Student: Which surface does this 66-residue minibinder cover on its target, the PsbP C-terminal domain-containing protein from Methanothermobacter?

The target sequence: MVLVVSVSGCTSEDAGSENQTKTFTGNNVSFEYPSDWVTANSLANDTVAAVGDPSSVDSSGLAQVSVVIQSKDLKGNLYDMYRANYEALFTNSSYRRVSETNTTIGSYQAIENLYIITDSGIQKKQRAIWIENNGRVYVILCTAPADKFDAESRNFDLIVRTLRFL

The starting binder: MLLDILIAFLTHIKFVDDEIGEDELEELLRKALRKFFNNDDADEEEIERLAEEYKEDYLRRQRARQ

Folding the sequences together gives this model.
């Protein structure tokens, strides 16, 4: 009787927070992601992988914290595709550029765009990482509410640093 | 190029059977596309075409996960 109440009080919440990971493999990519996240299906076109935090699902059934990977054939060069995408995106005043960075993810050269989306007074932040591999463009899109984005970055970094092309 | 425009708002999570009704999916897609095109230049025919394309792509992926 003594410890049953303590267990029902979720006392293992902090002790049971294992940093275990799960592995996604499919559609020419693999990566590790948090064990308490789930695979998902994104509404975005050309999605090769989607994972998200089920505790972030809102009343409409959409995960607010997620990572989605899209891929398309490379047409021309990576930067031209990247630039065309963001020139189109930022014509919409709901989207505000924060930064653009050339970077390296493992051995892969990458271009990163960070921006804020305002929807009905609610802000989300997205980190989009563009990589070319084997004639294709891959975009890893990390999303969270703006006020949770920094805290979620450890989960985004897990996915990004373990990403491999198969 | 709309590679990353809809992803942030539209990740759909199903814990049990990973399915969404086609009517609900279509409604979500139209709302997202209209919000994205947010201007006088919105062409309802283009929105309907894109919504159908995205819907077919989504349903294909949903079935492959079963």
């Amino acid at each position: 009787m003594v410890l049953v109440v303590s267990v029902s009080g979720c006392t293992s919440e902090d002790a049971g927070s294992e940093n275990q990971t799960k592995t996604f493999t499919g559609n020419n990519v693999s990566f590790e992601y948090p064990s308490d996240w789930v695979t998902a299906n994104s509404l975005a076109n050309d999605t090769v992988a989607a994972v998200g935090d089920p505790s972030s699902v809102d009343s409409s059934g959409l995960a607010q914290v997620s990572v989605v990977i899209q891929s398309k054939d490379l047409k021309g060069n990576l930067y031209d595709m990247y630039r065309a995408n963001y020139e189109a995106l930022f014509t919409n005043s709901s989207y505000r550029r924060v930064s653009e960075t050339n970077t390296t993810i493992g051995s892969y050269q990458a271009i990163e765009n960070l921006y804020i989306i305002t929807d009905s007074g609610i802000q989300k932040k997205q980190r989009a990482i563009w990589i070319e591999n084997n004639g294709r463009v891959y975009v890893i899109l990390c999303t969270a509410p703006a006020d949770k984005f920094d805290a979620e970055s450890r989960n985004f970094d897990l996915i990004v640093r373990t990403l491999r092309f198969l | 190029m709309l590679l990353d425009i809809l992803i942030a708002f539209l990740t759909h999570i199903k814990f049990v059977d990973d399915e969404i009704g086609e009517d609900e999916l279509e409604e979500l897609l139209r709302k997202a596309l209209r919000k994205f095109f947010n201007n006088d230049d919105a062409d309802e025919e283009e929105i309907e075409r894109l919504a159908e394309e995205y819907k077919e792509d989504y349903l294909r992926r949903q079935r492959a996960r079963q």

Tutor: It covers a stretch of strands, the target's loop from L43 to T47, and a helix bearing N85 and L89. All structures here are predictions, and the binding outcomes are computed from them rather than measured.

Student: The start is our working design. What happens in step 1, with the binder swaps L2->N, L28->F and Y58->H?

Tutor: The variant scores far below it. Y58, in the binder's second helix, originally lies against the target's N41, S42 and L43, while both leucines make only glancing contact. The variant has no reliable placement, so no single swap can be blamed.

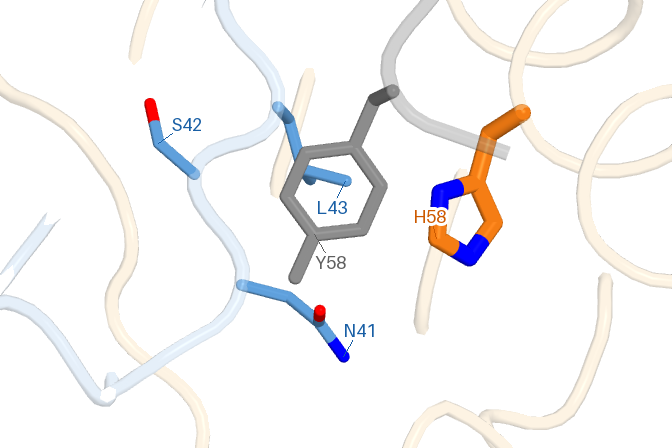
Y58->H beside target N41, S42 and L43, with the old side chain gray, the new one orange and target residues blue. In every panel, a dashed line is a polar contact in that particular model; the text follows the consensus of the predictions, so the two can differ.

Student: Step 2 tries H12->Y and D57->R.

Tutor: That pair is expected to reduce affinity sharply. The binder's loop residue H12 rests on target L62, and its helical D57 touches N45 and hydrogen-bonds to the D46 backbone. Arginine might seem a better neighbor for acidic D46, but no dependable complex emerges.

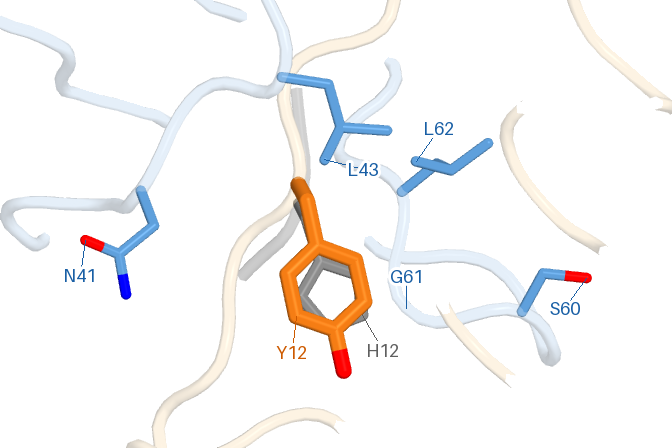
H12->Y near target N41, L43 and L62.

Student: And T11->S, K35->R and Y54->D in step 3?

Tutor: Together they are predicted to be harmless, without a gain, so the working design stays. The pose moves, and binder position 11 trades hydrogen bonds with target A63 and S66 for ones with Q126 and T143. R35 keeps the salt bridge to D119, while the smaller D54 only grazes N45.

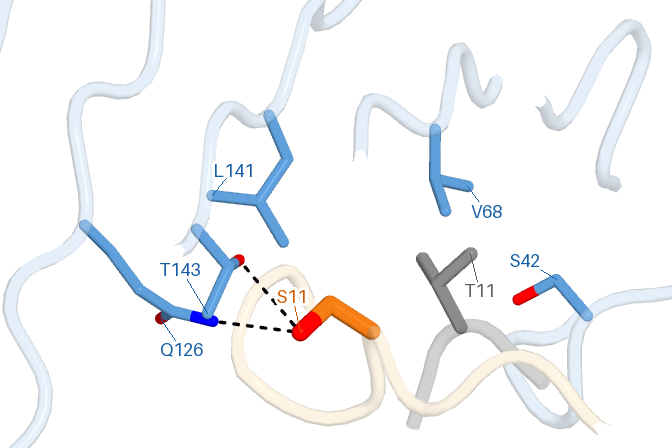
T11->S near target Q126, L141 and T143, with the old binder laid onto the new pose.

Student: Step 4 takes K35->R alone.

Tutor: It scores about level and is not kept. This residue in the binder's first helix loses a backbone hydrogen bond to target N92 but still pairs with D119, suggesting that either positive side chain serves.

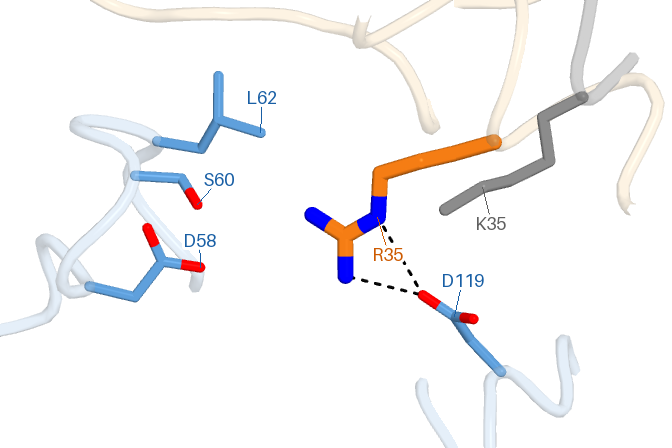
K35->R near target L62 and D119.

Student: What about step 5, with I5->D, F36->Q and Y58->W?

Tutor: The set is predicted to be harmful. In the working design, I5 has no lasting contact, F36 lies on target L89, and Y58 covers N41 to L43. Losing the greasy F36 ring or enlarging Y58 could matter, but the variant's position is too uncertain to tell.

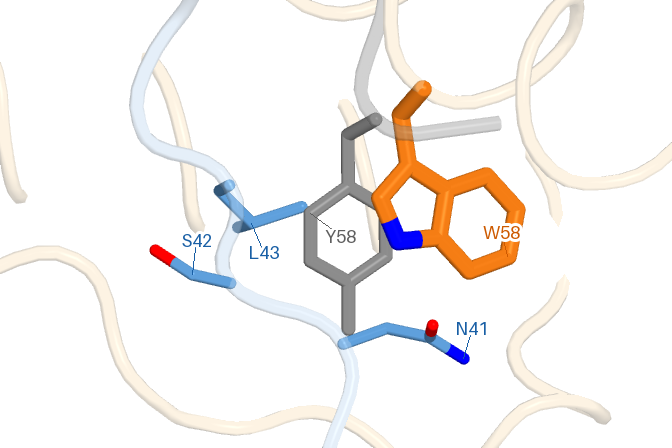
Y58->W beside target N41, S42 and L43.

Student: Step 6 is just D57->L.

Tutor: It scores far below the working design, with no trustworthy pose. Leucine's side chain cannot hydrogen-bond to the target's D46 backbone, so I infer that aspartate's bond is worth more than relief from the neighboring negative charge.

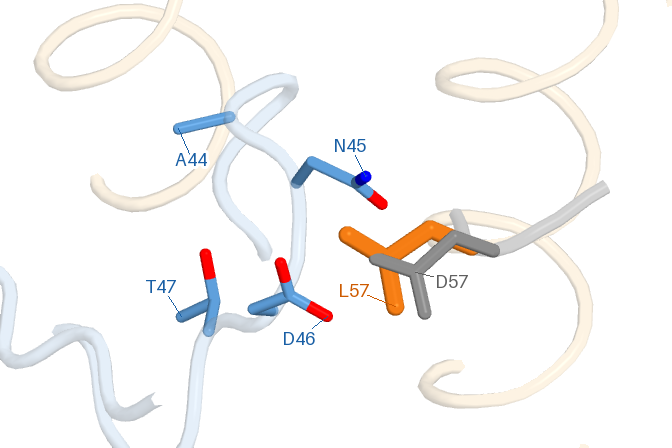
D57->L near target N45 and D46, with the variant laid onto the earlier design's pose.

Student: Step 7 combines A8->G and F15->L.

Tutor: This is expected to enhance affinity, and it becomes the working design. The pose shifts. Where A8 only brushed the target, G8 makes a backbone hydrogen bond to Q70. On the binder's strand, L15 keeps contact with target V38 and V57 and adds G52, P54 and A63. Binder L6 and I7 also settle against L89 and K72, respectively. Glycine's flexibility may help the loop fit, though the swaps share the credit.

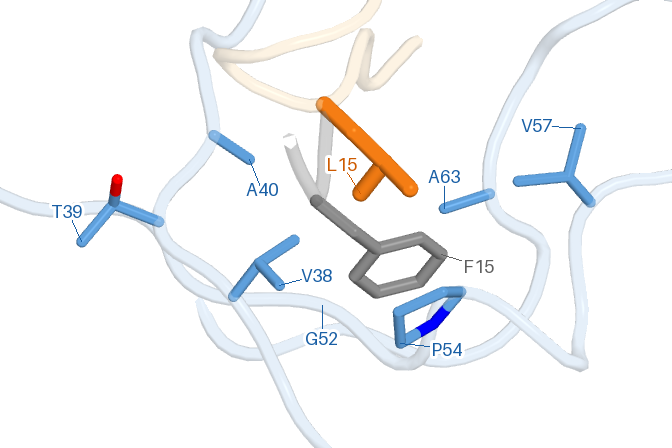
F15->L among target V38, G52, P54, V57 and A63, with the old binder laid onto the new pose.

Student: How do I5->Y, K14->S and V16->Y fare in step 8?

Tutor: They score below the new working design. Y5 gains contact with target K72, but S14 loses lysine's contacts with G61 and L62. Y16 gives up valine's backbone pairing with T39 and its contact with A40, so a frayed strand pairing is one plausible cause.

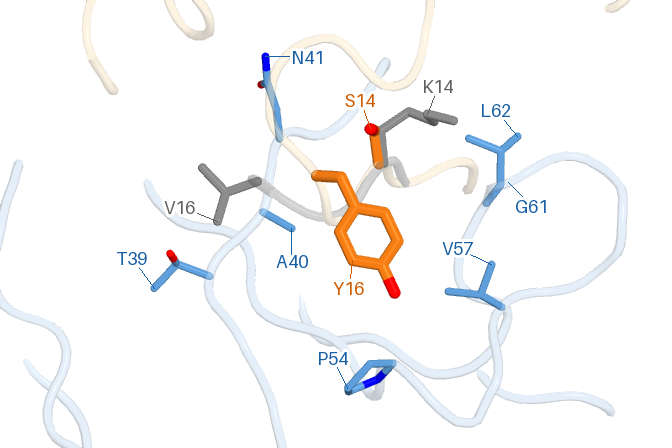
K14->S and V16->Y near target T39, A40, N41 and L62.

Student: Step 9 brings D4->E, I7->L and D57->N.

Tutor: These are predicted to be very harmful, conservative as they look. E4 keeps the backbone bond to target K72. L7 retains most of isoleucine's contacts, including W130 and V139, but loses L141. N57 loses the bond to the D46 backbone, which fits step 6, although it isn't isolated here.

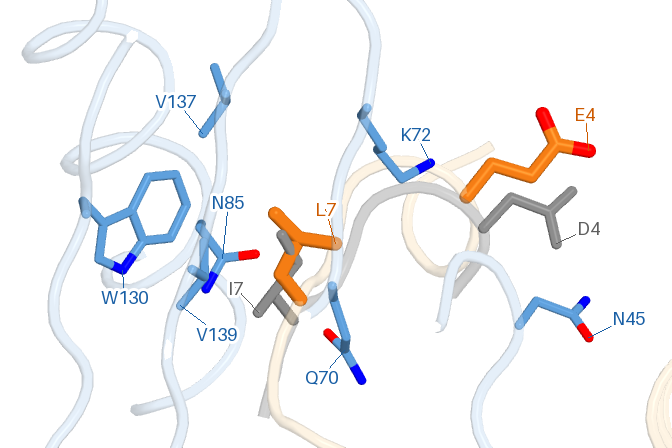
I7->L and D4->E near target Q70, K72, W130 and V139.

Student: What does K14->R do in step 10?

Tutor: It scores above the working design and is carried forward. R14 preserves the backbone pairing with target N41 but drops lysine's contacts with G61 and L62, and binder L15 loses G52 and A63. The contacts don't explain the gain.

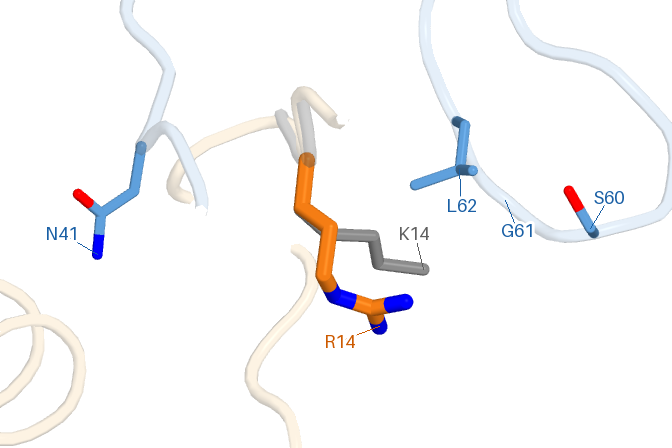
K14->R near target N41, G61 and L62.

Student: Step 11 puts in L6->Y.

Tutor: Expect it to reduce affinity. The binder's loop leucine nestles against N85 and L89 on the target's helix, whereas tyrosine merely skims Q70 and N85. The larger, more polar ring probably fits that spot poorly.

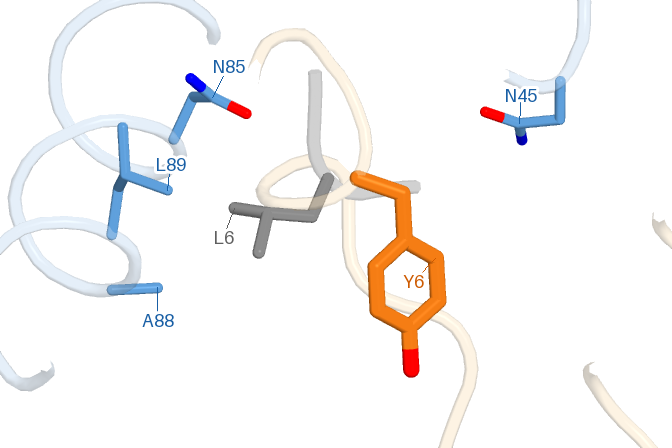
L6->Y beside target N85, A88 and L89.

Student: Step 12 restores the phenylalanine with L15->F.

Tutor: In this setting, that is predicted to be harmful. The ring adds target G52 and A63 to leucine's contacts, but elsewhere binder D4 loses its bond to K72, I13 leaves V68 for A40, and L28 leaves L43. A local gain may be costing the fit elsewhere.

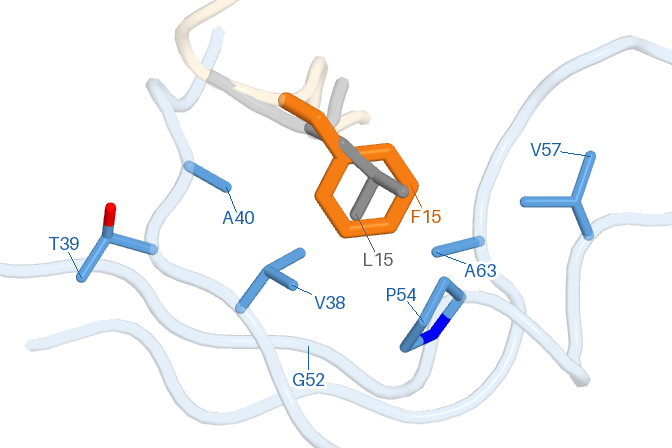
L15->F among target V38, G52, P54, V57 and A63.

Student: And K35->E in step 13?

Tutor: The variant scores below the working design. A salt bridge with target D119 gives way to neighboring negative charges. Since arginine is tolerated here, charge is the likely reason.

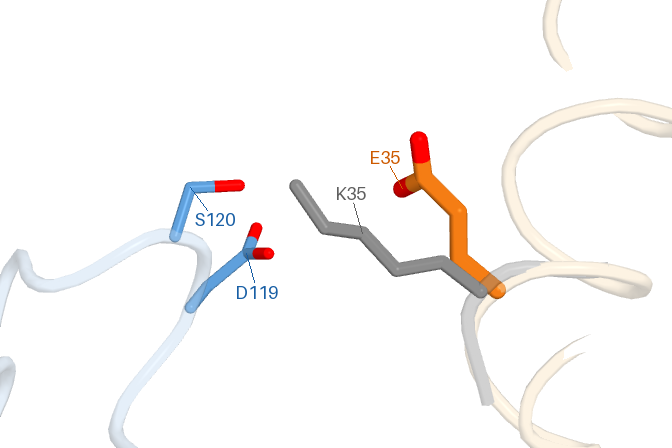
K35->E near target D119 and S120.

Student: Step 14 groups T11->S, L29->A and F36->M.

Tutor: A large reduction in affinity is expected. Binder position 11 switches its hydrogen bond from target K124 to Q126, and A29 still reaches L43. M36 makes only faint contact, where phenylalanine lies against L89, N92 and Y95. That lost aromatic surface is a suspect, but the swaps can't be separated.

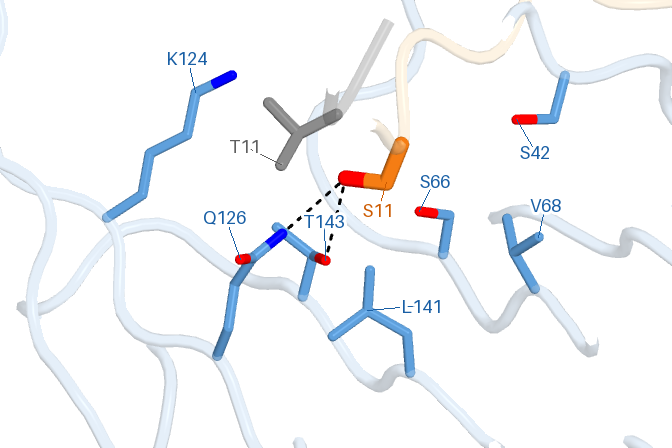
T11->S near target K124, Q126 and T143.

Student: What about I7->P in step 15?

Tutor: Proline is predicted to be strongly harmful. Binder I7 sits among target Q70, K72, W130, V139 and L141, with a backbone hydrogen bond to N85. P7 holds none of these steadily, and the pose changes. Its ring restricts the backbone and probably cannot fill the same space.

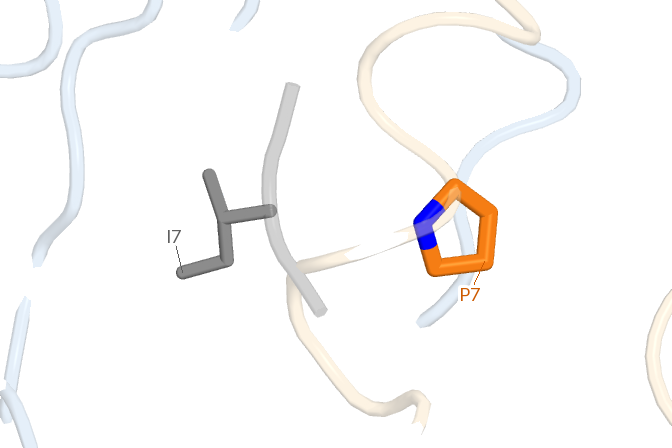
I7->P with the old binder laid onto the new pose and no target residue close enough to draw.

Student: Step 16 tries I7->Q.

Tutor: This also scores far below the working design. Glutamine only brushes target Q126 and L141, the pose moves, and binder L6 and L10 lose L89 and L43, respectively. A polar amide seems a poor substitute for a branched hydrophobic anchor.

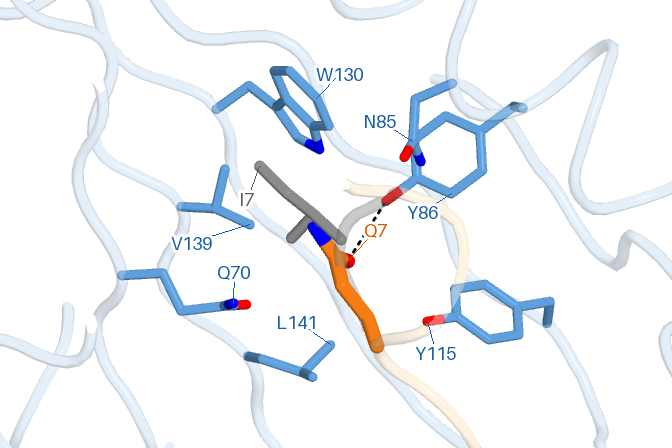
I7->Q near target Q70, W130, V139 and L141, with the old binder laid onto the new pose.

Student: Step 17 has H12->Q, L15->F and R65->N.

Tutor: The combination is expected to enhance affinity and becomes the working design. Q12 keeps the backbone pairing with target L43 and adds a backbone bond to S42. F15 gains A40, G52 and A63 but leaves V57, while N65 gives up arginine's bond to T39. The binder's first loop also rearranges: I5 meets N45 and D46, and L6 leaves the target's helix to bond with Q70. Since L15->F alone is predicted to be harmful, the accompanying swaps seem to matter, though neither is isolated.

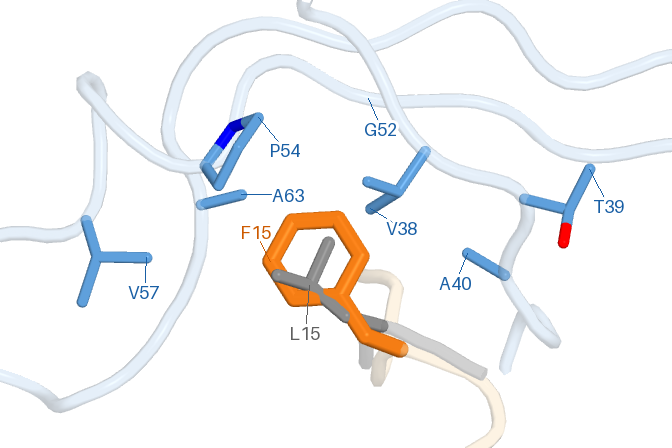
L15->F among target V38, A40, G52, P54 and A63.

Student: Step 18 pairs K35->E with D41->V.

Tutor: It scores below the working design. Binder position 41 has no lasting target contact with either residue, while E35 again replaces the D119 salt bridge with like charges, consistent with step 13.

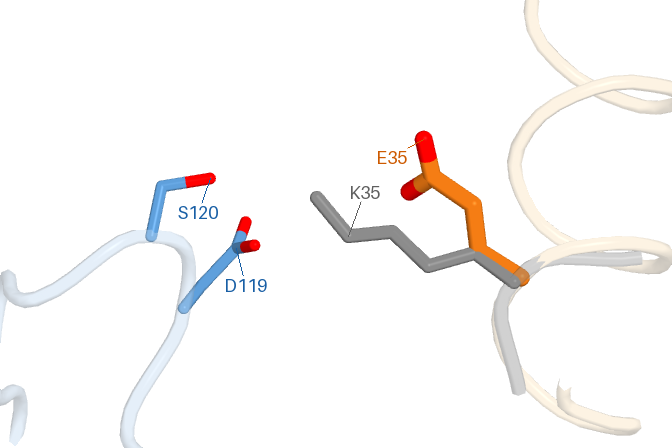
K35->E beside target D119 and S120.

Student: Which design comes out best overall?

Tutor: The one from step 17, which scores far above the start and has a confidently predicted interface. It carries A8->G, H12->Q, K14->R and R65->N, with position 15 back at phenylalanine.

Its sequence: MLLDILIGFLTQIRFVDDEIGEDELEELLRKALRKFFNNDDADEEEIERLAEEYKEDYLRRQRANQ

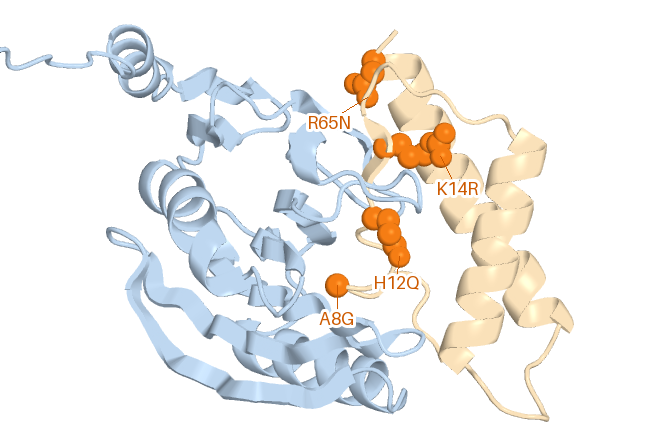
The whole final complex, with the target pale blue, the binder pale orange and side chains that differ from the start as orange spheres.

Student: So what does this target want from a binder?

Tutor: The predictions favor a hydrophobic anchor, isoleucine at binder position 7, against target W130, V139 and L141. They favor backbone pairing from binder positions 10 to 16 along the target's T39 to A44, with arginine at 14 and a hydrophobic residue at 15 whose preferred size depends on the other swaps. Glycine at 8 and glutamine at 12 belong to the best design, though their separate effects are unknown.

On the binder's helices, the predictions favor a positive charge at 35 facing D119 and aspartate at 57 by the D46 backbone. Aromatic F36 against L89 and Y95, and Y58 and R61 along N41 to the adjoining loop, also carry the interface, although none is tested alone. The swaps to avoid, on these predictions, are proline or glutamine at 7, tyrosine at 6, a negative charge at 35 and replacement of D57.